A nanobody against an MmcQ-like protein from Porphyromonas

An aspartate on a surface loop marked the site on this target, an MmcQ-like protein from Porphyromonas. Around it lay other acidic residues, a helix carrying an arginine, and a hydrophobic patch. All structures and effects on binding described here came from computation, not experiment.

Target sequence: MTDIIQVREFCLSLPEATESFPFDDQTLVFKVMGKIFAIIPLDEEKESVALKSTEEVARKIRERYDSNVIPAPHLNKKYWSRIRLQREIPSALVEQLIKHSYCCVVKKLPKYLIKEYPQLLSVDDEAFDF

Starting nanobody: QVQLVESGGGLVQAGGSLRLSCAASGSISRNNINGWYRQAPGKQRELVATILDSGVTNYADSVKGRFTISRDNAKNTVYLQMNSLKPEDTAVYYCRHRSFYSGSSEDYWGQGTQVTVSS

The two are predicted to dock like this:
Amino acid sequence: MTDIIQVREFCLSLPEATESFPFDDQTLVFKVMGKIFAIIPLDEEKESVALKSTEEVARKIRERYDSNVIPAPHLNKKYWSRIRLQREIPSALVEQLIKHSYCCVVKKLPKYLIKEYPQLLSVDDEAFDF
Amino acid sequence: QVQLVESGGGLVQAGGSLRLSCAASGSISRNNINGWYRQAPGKQRELVATILDSGVTNYADSVKGRFTISRDNAKNTVYLQMNSLKPEDTAVYYCRHRSFYSGSSEDYWGQGTQVTVSS
């Protein structure tokens, strides 16, 4: 993922993913079953995406990528990181982080939604290679 | 390099309807958002409705259920259908076209069209 257009397209390729502007006209939000898994600010000069992760993954990516991965403002900073879409961040890692965020959200959905939409479990949450 | 031409404003009685049009010409990129904004005298410009290139819409609470935003991609035109109009809907209405792709700035505004709702 090298830009917010590629991030948007990948987010929408995930099962039952939707996009909307629930807060304002400049914050593009991606949800699965009504729960947020990615956020793209559209009016910022520096392109970024906010993603959810486990606490361990958040700590490791922030340490590894320093100023390019920071705690997300206005969100639970323990689990939400803002990833700047820069050359220092590998494209494959951004894709993996999007999948991880989606899976973190899906794991906490009510069981009846997983039963009705089993495709929600088709996305692989692969181990990170730090 | 995008021009926006608004039309459809005018004077209407409360409870009436109007349909605003925003025709875009020039180089239209694929990843875009179109919107309608309004500014009443003495007030700040406010969002009315938006539509993404995907067709996803969003509405201000004050217009939900009364206004509908839509687009005709063949004509590069965005519409605002305004039903059950109230005097408080009186404002200048502006269309906006914005893209999140391009090497050039793609945030364009129309010049506005007046909507006046009489009681």
């Amino acid at each position: 993922m090298t830009d917010i257009i590629q991030v948007r397209e990948f987010c929408l390729s995930l099962p039952e993913a939707t996009e909307s502007f629930p807060f304002d006209d400049q914050t593009l939000v991606f949800k699965v079953m009504g729960k947020i898994f990615a956020i793209i600010p559209l009016d910022e000069e520096k392109e970024s995406v906010a993603l959810k992760s486990t606490e361990e993954v958040a700590r490791k990516i922030r340490e590894r990528y320093d100023s390019n991965v920071i705690p997300a403002p206005h969100l639970n900073k323990k689990y939400w990181s803002r990833i700047r879409l820069q050359r220092e961040i590998p494209s494959a890692l951004v894709e993996q982080l999007i999948k991880h965020s989606y899976c973190c959200v899906v794991k906490k959905l009510p069981k009846y939604l997983i039963k009705e939409y089993p495709q929600l479990l088709s996305v692989d949450d692969e181990a990170f290679d730090f | 390099q995008v021009q926006l031409v608004e039309s459809g404003g005018g004077l209407v009685q409360a409870g009436g309807s109007l349909r605003l049009s925003c025709a875009a010409s020039g180089s239209i990129s694929r990843n875009n958002i179109n919107g309608w904004y309004r500014q009443a005298p003495g007030k700040q410009r406010e969002l009315v409705a938006t539509i993404l290139d995907s067709g996803v819409t969003n509405y201000a609470d004050s217009v939900k259920g009364r206004f509908t935003i839509s687009r005709d991609n063949a004509k590069n035109t965005v519409y605002l259908q305004m039903n059950s109009l109230k005097p408080e809907d009186t404002a200048v209405y502006y269309c906006r076209h914005r893209s999140f792709y391009s090497g050039s700035s793609e945030d364009y505004w129309g010049q506005g069209t007046q909507v006046t709702v009489s009681s």

Numbering runs sequentially along each chain, with no antibody scheme. In the starting model, the nanobody's Tyr37, Leu47, Arg96 and Arg98 surrounded that aspartate, Asp25. CDR2 lay along the target's Glu19 and Phe21, while the nanobody's Asn31, Asp53 and Phe100 met the helix bearing Ile5 and Arg8. Every swap below was in the nanobody, and each variant was compared with the parent sequence, the best design up to that point.

The first variant combined Asn58Ile in CDR2 with Glu106Ala in CDR3, and ranked far better. Asn58 had hydrogen-bonded to the backbone of the target's Phe21, whereas isoleucine lay against Phe21, Asp24 and Asp25. The nanobody's Thr50 gained a hydrogen bond to Asp25, and Arg96 lost its salt bridge there. Position 106 made no lasting contact either way, so added nonpolar contact at 58 was the likelier cause, though it was not tested alone. Both swaps entered the parent sequence.

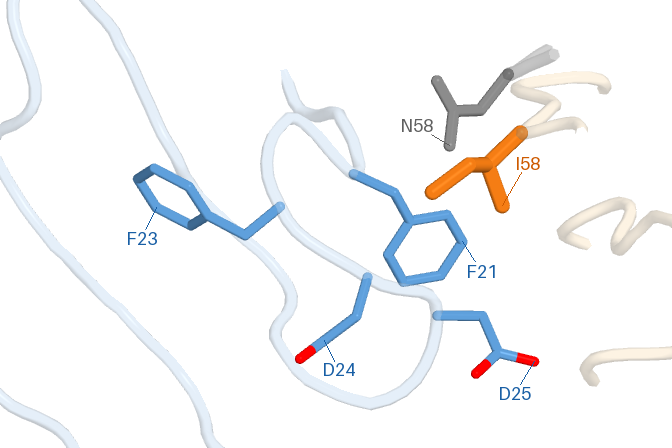
Asn58Ile beside target Phe21, Asp24 and Asp25, with the old side chain gray, the new one orange and target residues blue. Throughout, dashed lines are the polar contacts of just the one model drawn; only those that persist from model to model count as bonds in the text.

With Arg98Asn and Ser102Tyr, both in CDR3, predicted affinity fell sharply. Arg98 had formed a salt bridge with the target's Asp25 and a hydrogen bond to its backbone, while Ser102 only grazed Glu47. The variant could not be placed reliably, perhaps because a short, neutral asparagine cannot replace that ion pair.

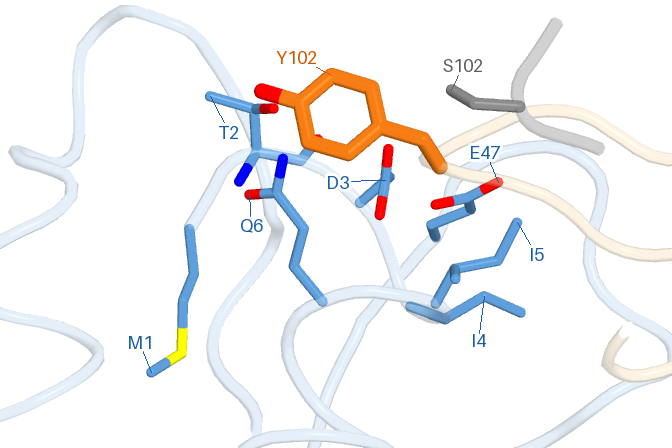
Ser102Tyr near target Asp3, Ile4 and Glu47, with variant and parent superposed.

Thr50Val in CDR2 and Phe100His in CDR3 ranked far worse, leaving no trustworthy model of the complex. Valine lacks the hydroxyl that Thr50 had offered the target's Asp25, and histidine is more polar than the ring that had rested on Ile5, Arg8, Leu28 and Leu42. Either change could have been responsible.

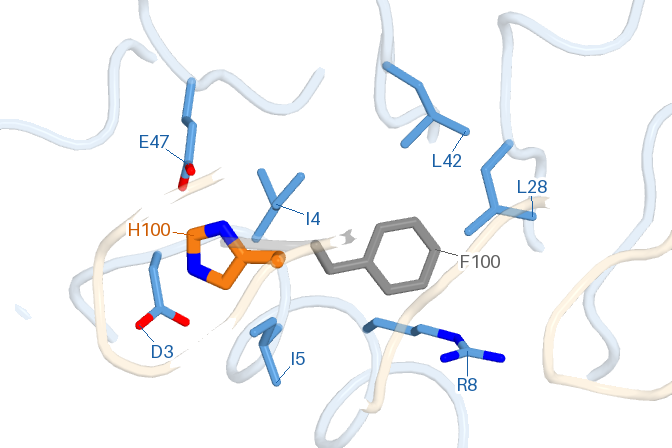
Phe100His, superposed on the parent complex, near target Ile5, Leu28 and Leu42.

Asn31Phe in CDR1 came with Ser104Gly in CDR3, and the modelled interaction got stronger. Asn31 had touched only the target's Ile5, but phenylalanine spread over Ile4, Ile5, Arg8 and Leu28, while Phe100 withdrew from Ile5 and Arg8. The nanobody's Arg30 also gained a salt bridge to Glu9, and Ser102 a hydrogen bond to Asp3. Gly104 merely brushed Glu47, so the new ring covering greasy surface seemed the better explanation. Both swaps were carried forward.

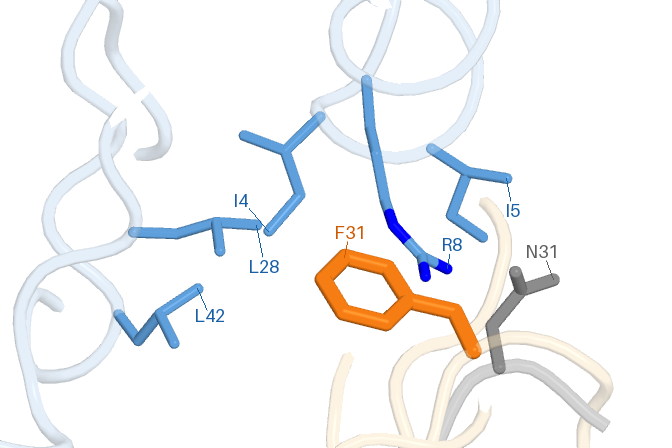
Asn31Phe among target Ile4, Ile5, Arg8 and Leu28.

Phe31Val and Thr50Asn lowered predicted affinity greatly. Valine reached only the target's Ile5, suggesting that hydrophobicity without size was insufficient. Asn50 hardly met Asp25, where threonine had made a hydrogen bond, and Arg98 lost its salt bridge to the same aspartate.

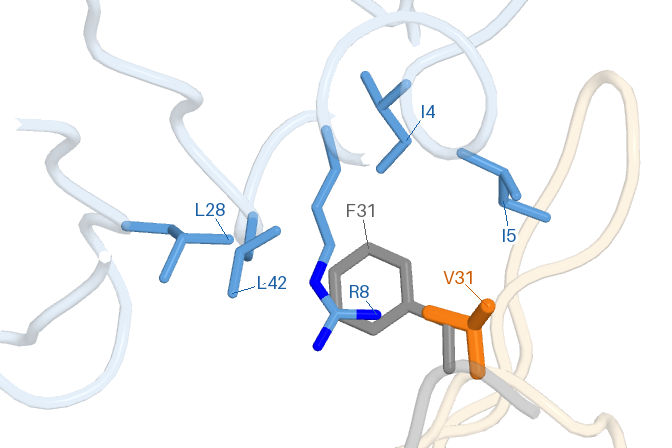
Phe31Val with target Ile4, Ile5, Arg8 and Leu28.

A CDR3 variant, Phe100Leu with Ser102Leu, ranked far worse. Phe100 had spanned the target's Ile4 and Leu42, but leucine retained only Ile4. Leu102 traded a hydrogen bond to Asp3 for nonpolar contact, probably a poor exchange beside a carboxylate, and the nanobody's Phe31 slipped off Ile4.

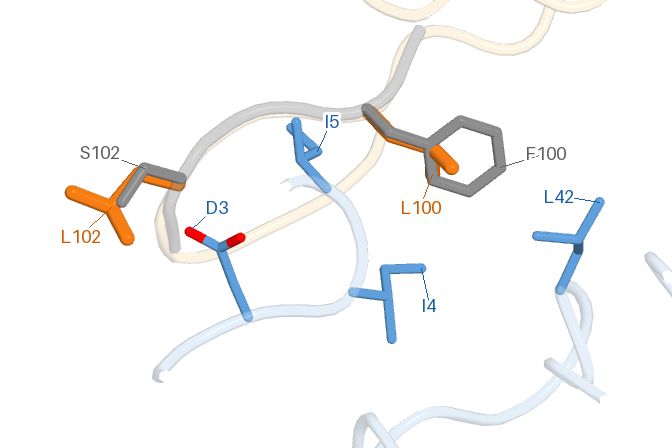
Phe100Leu and Ser102Leu near target Asp3, Ile4 and Leu42.

Under Leu52Lys in CDR2 and Arg98Ser in CDR3, the modelled interaction got much weaker. Leu52 had lain against the target's Glu19 and Phe21, and Arg98 had held Asp25 and Gln26. The nanobody now adopted another orientation, with Lys52 pairing with Glu47 and bonding to the backbone of Leu42 and Glu44, and Ser98 beside Ile5. The new salt bridge apparently did not make up for the original contacts.

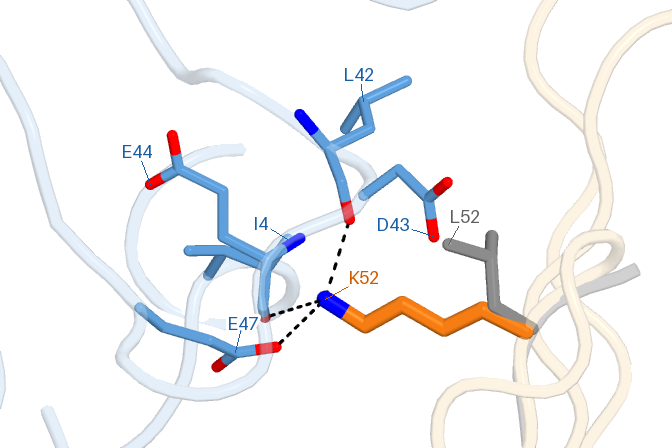
Leu52Lys near target Leu42, Glu44 and Glu47, with the two binders superposed.

Phe31Asn and Ile58Asn restored two starting residues, and predicted affinity decreased steeply. Asn31 touched the target's Ile5 and hydrogen-bonded to Arg8, but left Ile4 and Leu28. Asn58 scarcely reached Phe21 and left Asp24, while Thr50 lost Asp25. This supported hydrophobic side chains at 31 and 58 without separating their contributions.

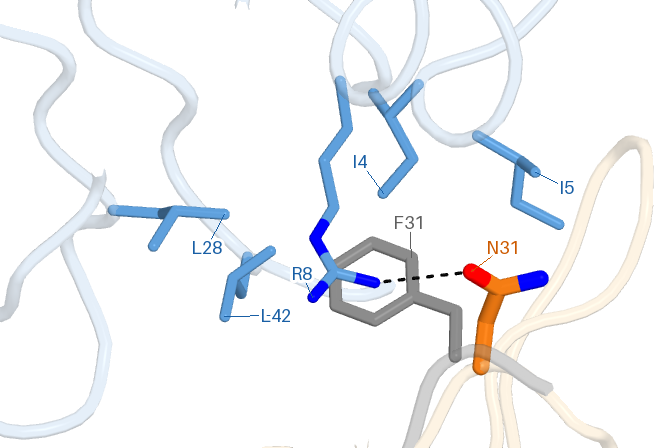
Phe31Asn with target Ile4, Ile5, Arg8 and Leu28.

The neighbouring CDR2 swaps Asp53Asn and Ser54Asn ranked far worse. Asp53 had formed a salt bridge with the target's Arg8, and Ser54 a hydrogen bond with Glu19. Neither asparagine found a stable partner, and the nanobody shifted, loosening Phe31 and Thr50 as well. The two polar links may have held the loop in register.

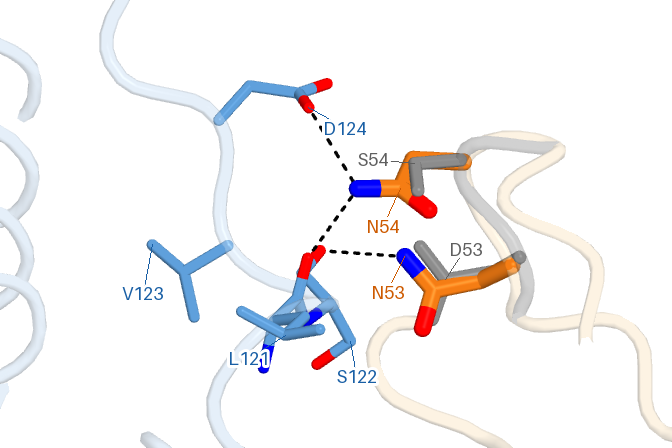
Asp53Asn and Ser54Asn, with the binders superposed and target Leu121 to Asp124 drawn.

Predicted affinity rose with Ile33Val in CDR1 and Ser99Ala in CDR3. Ile33 had leaned on the target's Phe21, whereas valine only skimmed Phe21 and Leu42. Position 99 had no persistent target contact before or after. The contacts did not explain the gain, but both swaps joined the parent sequence.

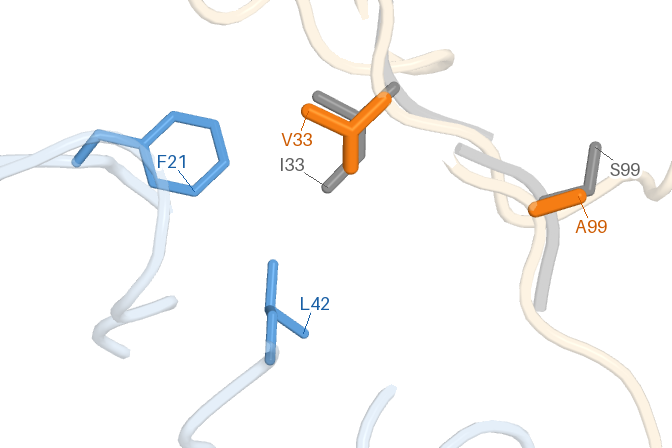
Ile33Val and Ser99Ala, shown with target Phe21 and Leu42.

Pairing Phe31Val with Phe100Trp made the modelled interaction weaker. Valine again kept only the target's Ile5, giving up Ile4, Arg8 and Leu28. Tryptophan preserved the contacts of Phe100 with Ile4 and Leu42 and added Ile5. The larger ring may have partly compensated, but its effect alone remained unknown.

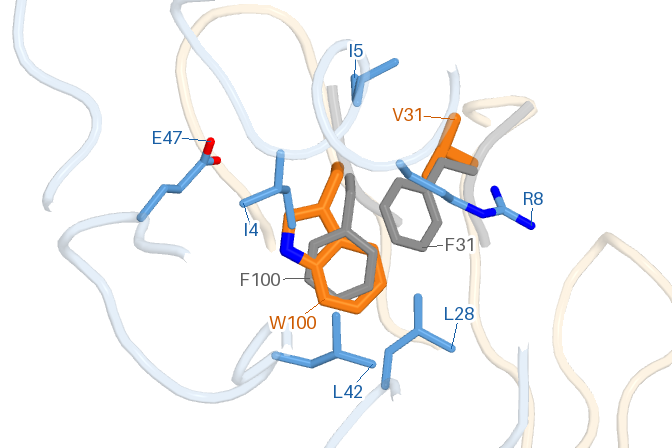
Phe31Val and Phe100Trp around target Ile4, Ile5, Leu28 and Leu42.

For Leu52Arg with Phe100Met, predicted affinity fell a long way, and no dependable binding mode emerged. Leu52 had nestled among the target's Arg8, Glu19 and Phe21, so an arginine there would bring a bulky positive group close to Arg8. Methionine also removed the ring that had covered Ile4 and Leu42.

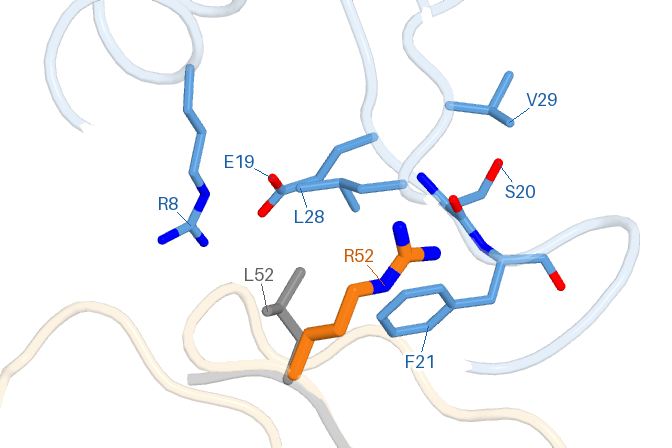
Leu52Arg, superposed on the parent complex, near target Arg8, Glu19 and Phe21.

Two tyrosines, Phe31Tyr in CDR1 and Val56Tyr in CDR2, ranked far worse. Tyr31 hydrogen-bonded to the target's Glu9 and kept Ile5, but lost Ile4, Arg8 and Leu28, as though its hydroxyl had drawn the ring off the patch. Val56 had touched Glu19 and Ser20, whereas Tyr56 lay on Ser20 and Phe21, and nearby Ile58 lost Asp24.

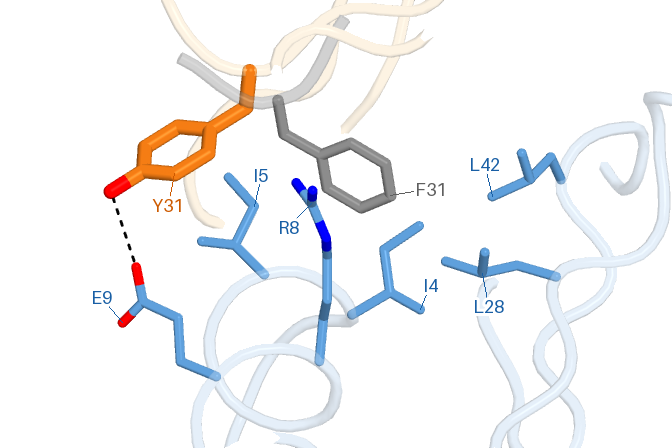
Phe31Tyr with target Ile4, Ile5, Arg8, Glu9 and Leu28.

Thr50Asp and Arg98Ile weakened the modelled interaction greatly. Both original residues had hydrogen-bonded to the target's Asp25, and the swaps removed a positive charge while adding a negative one, which would be expected to repel it. The nanobody settled differently, with Asp50 near the like-charged Asp3 and Ile98 just grazing Ile5 and Arg8.

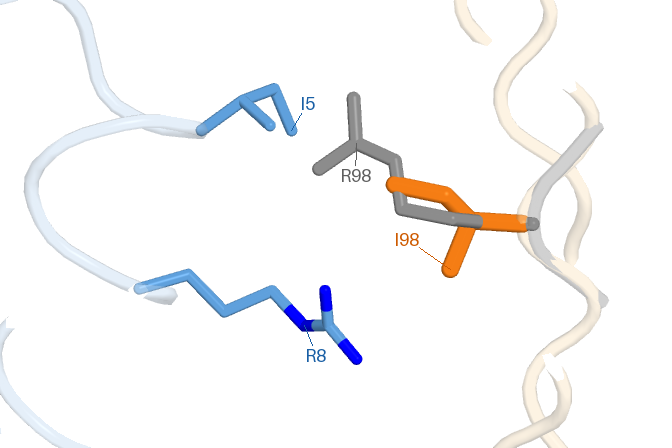
Arg98Ile near target Ile5 and Arg8, with the two binders superposed.

Predicted affinity decreased heavily with Leu52Val and Phe100Val. Val52 kept the target's Phe21 but lost Arg8 and Glu19, and Val100 kept Ile4 but lost Leu42. Both side chains were probably too short, and gains elsewhere, including a renewed salt bridge from Arg96 to Asp25, did not offset the losses.

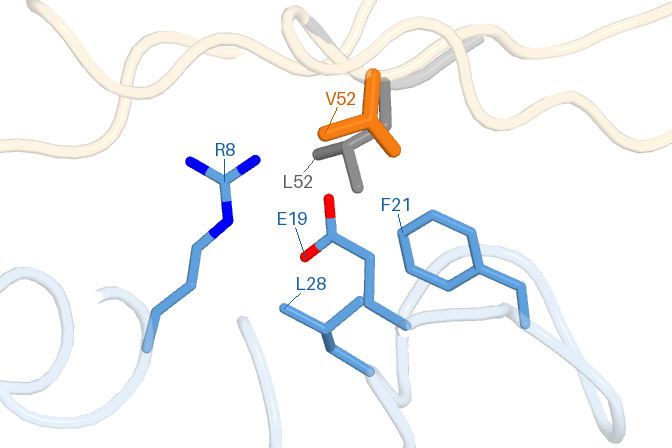
Leu52Val beside target Arg8, Glu19 and Phe21.

The conservative CDR2 swaps Asp53Glu and Ile58Met ranked worse. Glu53 maintained the salt bridge to the target's Arg8, and Met58 still met Phe21, Asp24 and Asp25, although Leu52 lost touch with Arg8. Such similar contacts explained little, but longer, more flexible side chains may have fitted less snugly.

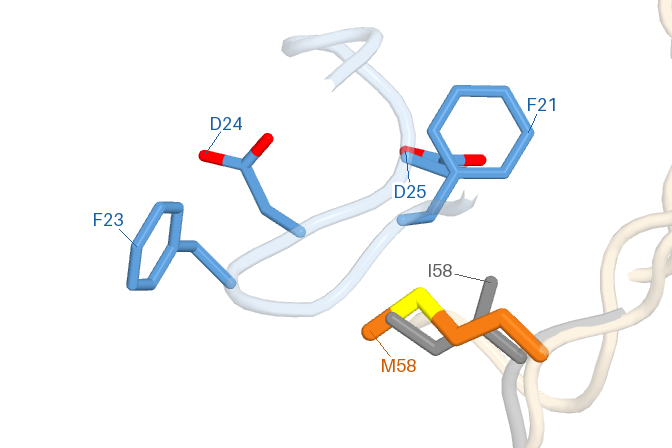
Ile58Met beside target Phe21, Asp24 and Asp25.

With Thr50Ala and Arg98Glu, the modelled interaction got far weaker, and the nanobody had no convincing placement. Alanine could not supply the hydrogen bond of Thr50 to the target's Asp25, and glutamate would put a negative charge where Arg98 had paired with that carboxylate.

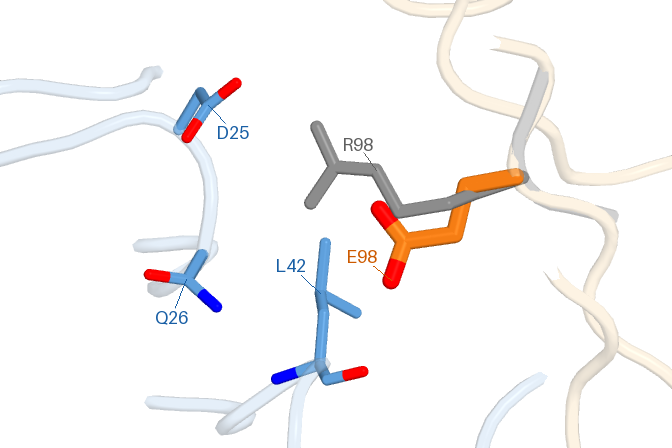
Arg98Glu, superposed on the parent complex, near target Asp25 and Gln26.

Leu52Val with Phe100Glu ranked far worse, and the model of the complex was unreliable. Valine shortened the side chain that had reached the target's Arg8, Glu19 and Phe21. Glutamate replaced the ring on Ile4 and Leu42 with a charge, probably ill suited to that nonpolar surface.

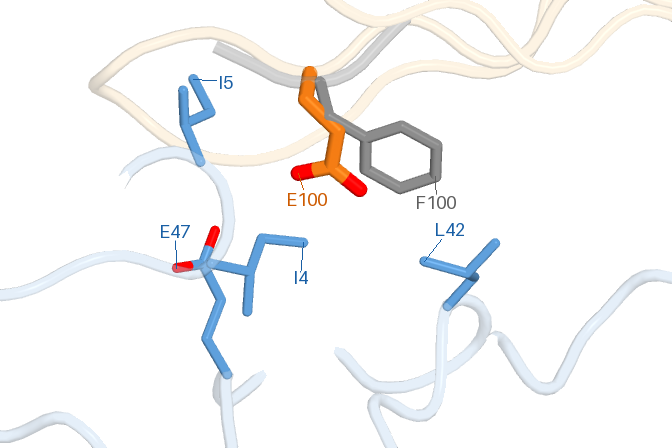
Phe100Glu, superposed on the parent complex, near target Ile4, Leu42 and Glu47.

The best design overall carried Asn31Phe, Ile33Val, Asn58Ile, Ser99Ala, Ser104Gly and Glu106Ala. It ranked far better than the starting nanobody, and its interface was predicted with confidence.

Final nanobody: QVQLVESGGGLVQAGGSLRLSCAASGSISRFNVNGWYRQAPGKQRELVATILDSGVTIYADSVKGRFTISRDNAKNTVYLQMNSLKPEDTAVYYCRHRAFYSGGSADYWGQGTQVTVSS

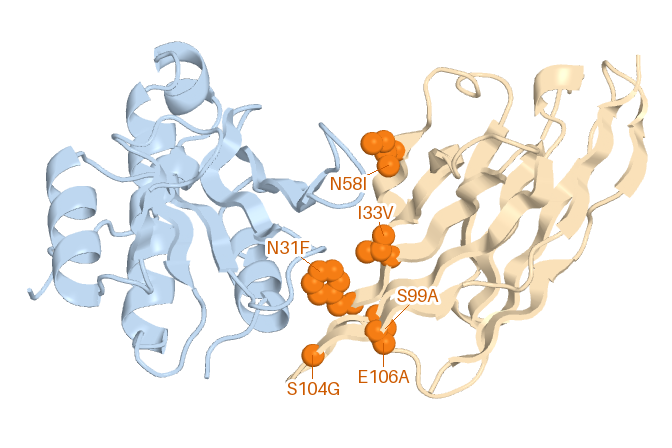
The final complex, with the target pale blue, the nanobody pale orange and side chains differing from the start as orange spheres.

Since the swaps came in pairs, the preferences at single positions remained inferences. Around the target's Asp25, the predictions favored a positive Arg98 and the small hydroxyl-bearing Thr50, supported by framework Tyr37 and Leu47. Over the target's Ile4, Ile5, Leu28 and Leu42, they favored large nonpolar rings, Phe31 and Phe100. Along its Glu19 to Asp24 stretch, they favored aliphatic Leu52, Val56 and Ile58. Polar pairs completed the modelled interface, with the nanobody's Asp53 meeting Arg8, Ser54 meeting Glu19 and Arg30 meeting Glu9. The predictions argued against acidic residues facing Asp25, loss of the charge at 53 or 98, a positive or shorter residue at 52, and smaller or more polar side chains at 31 and 100.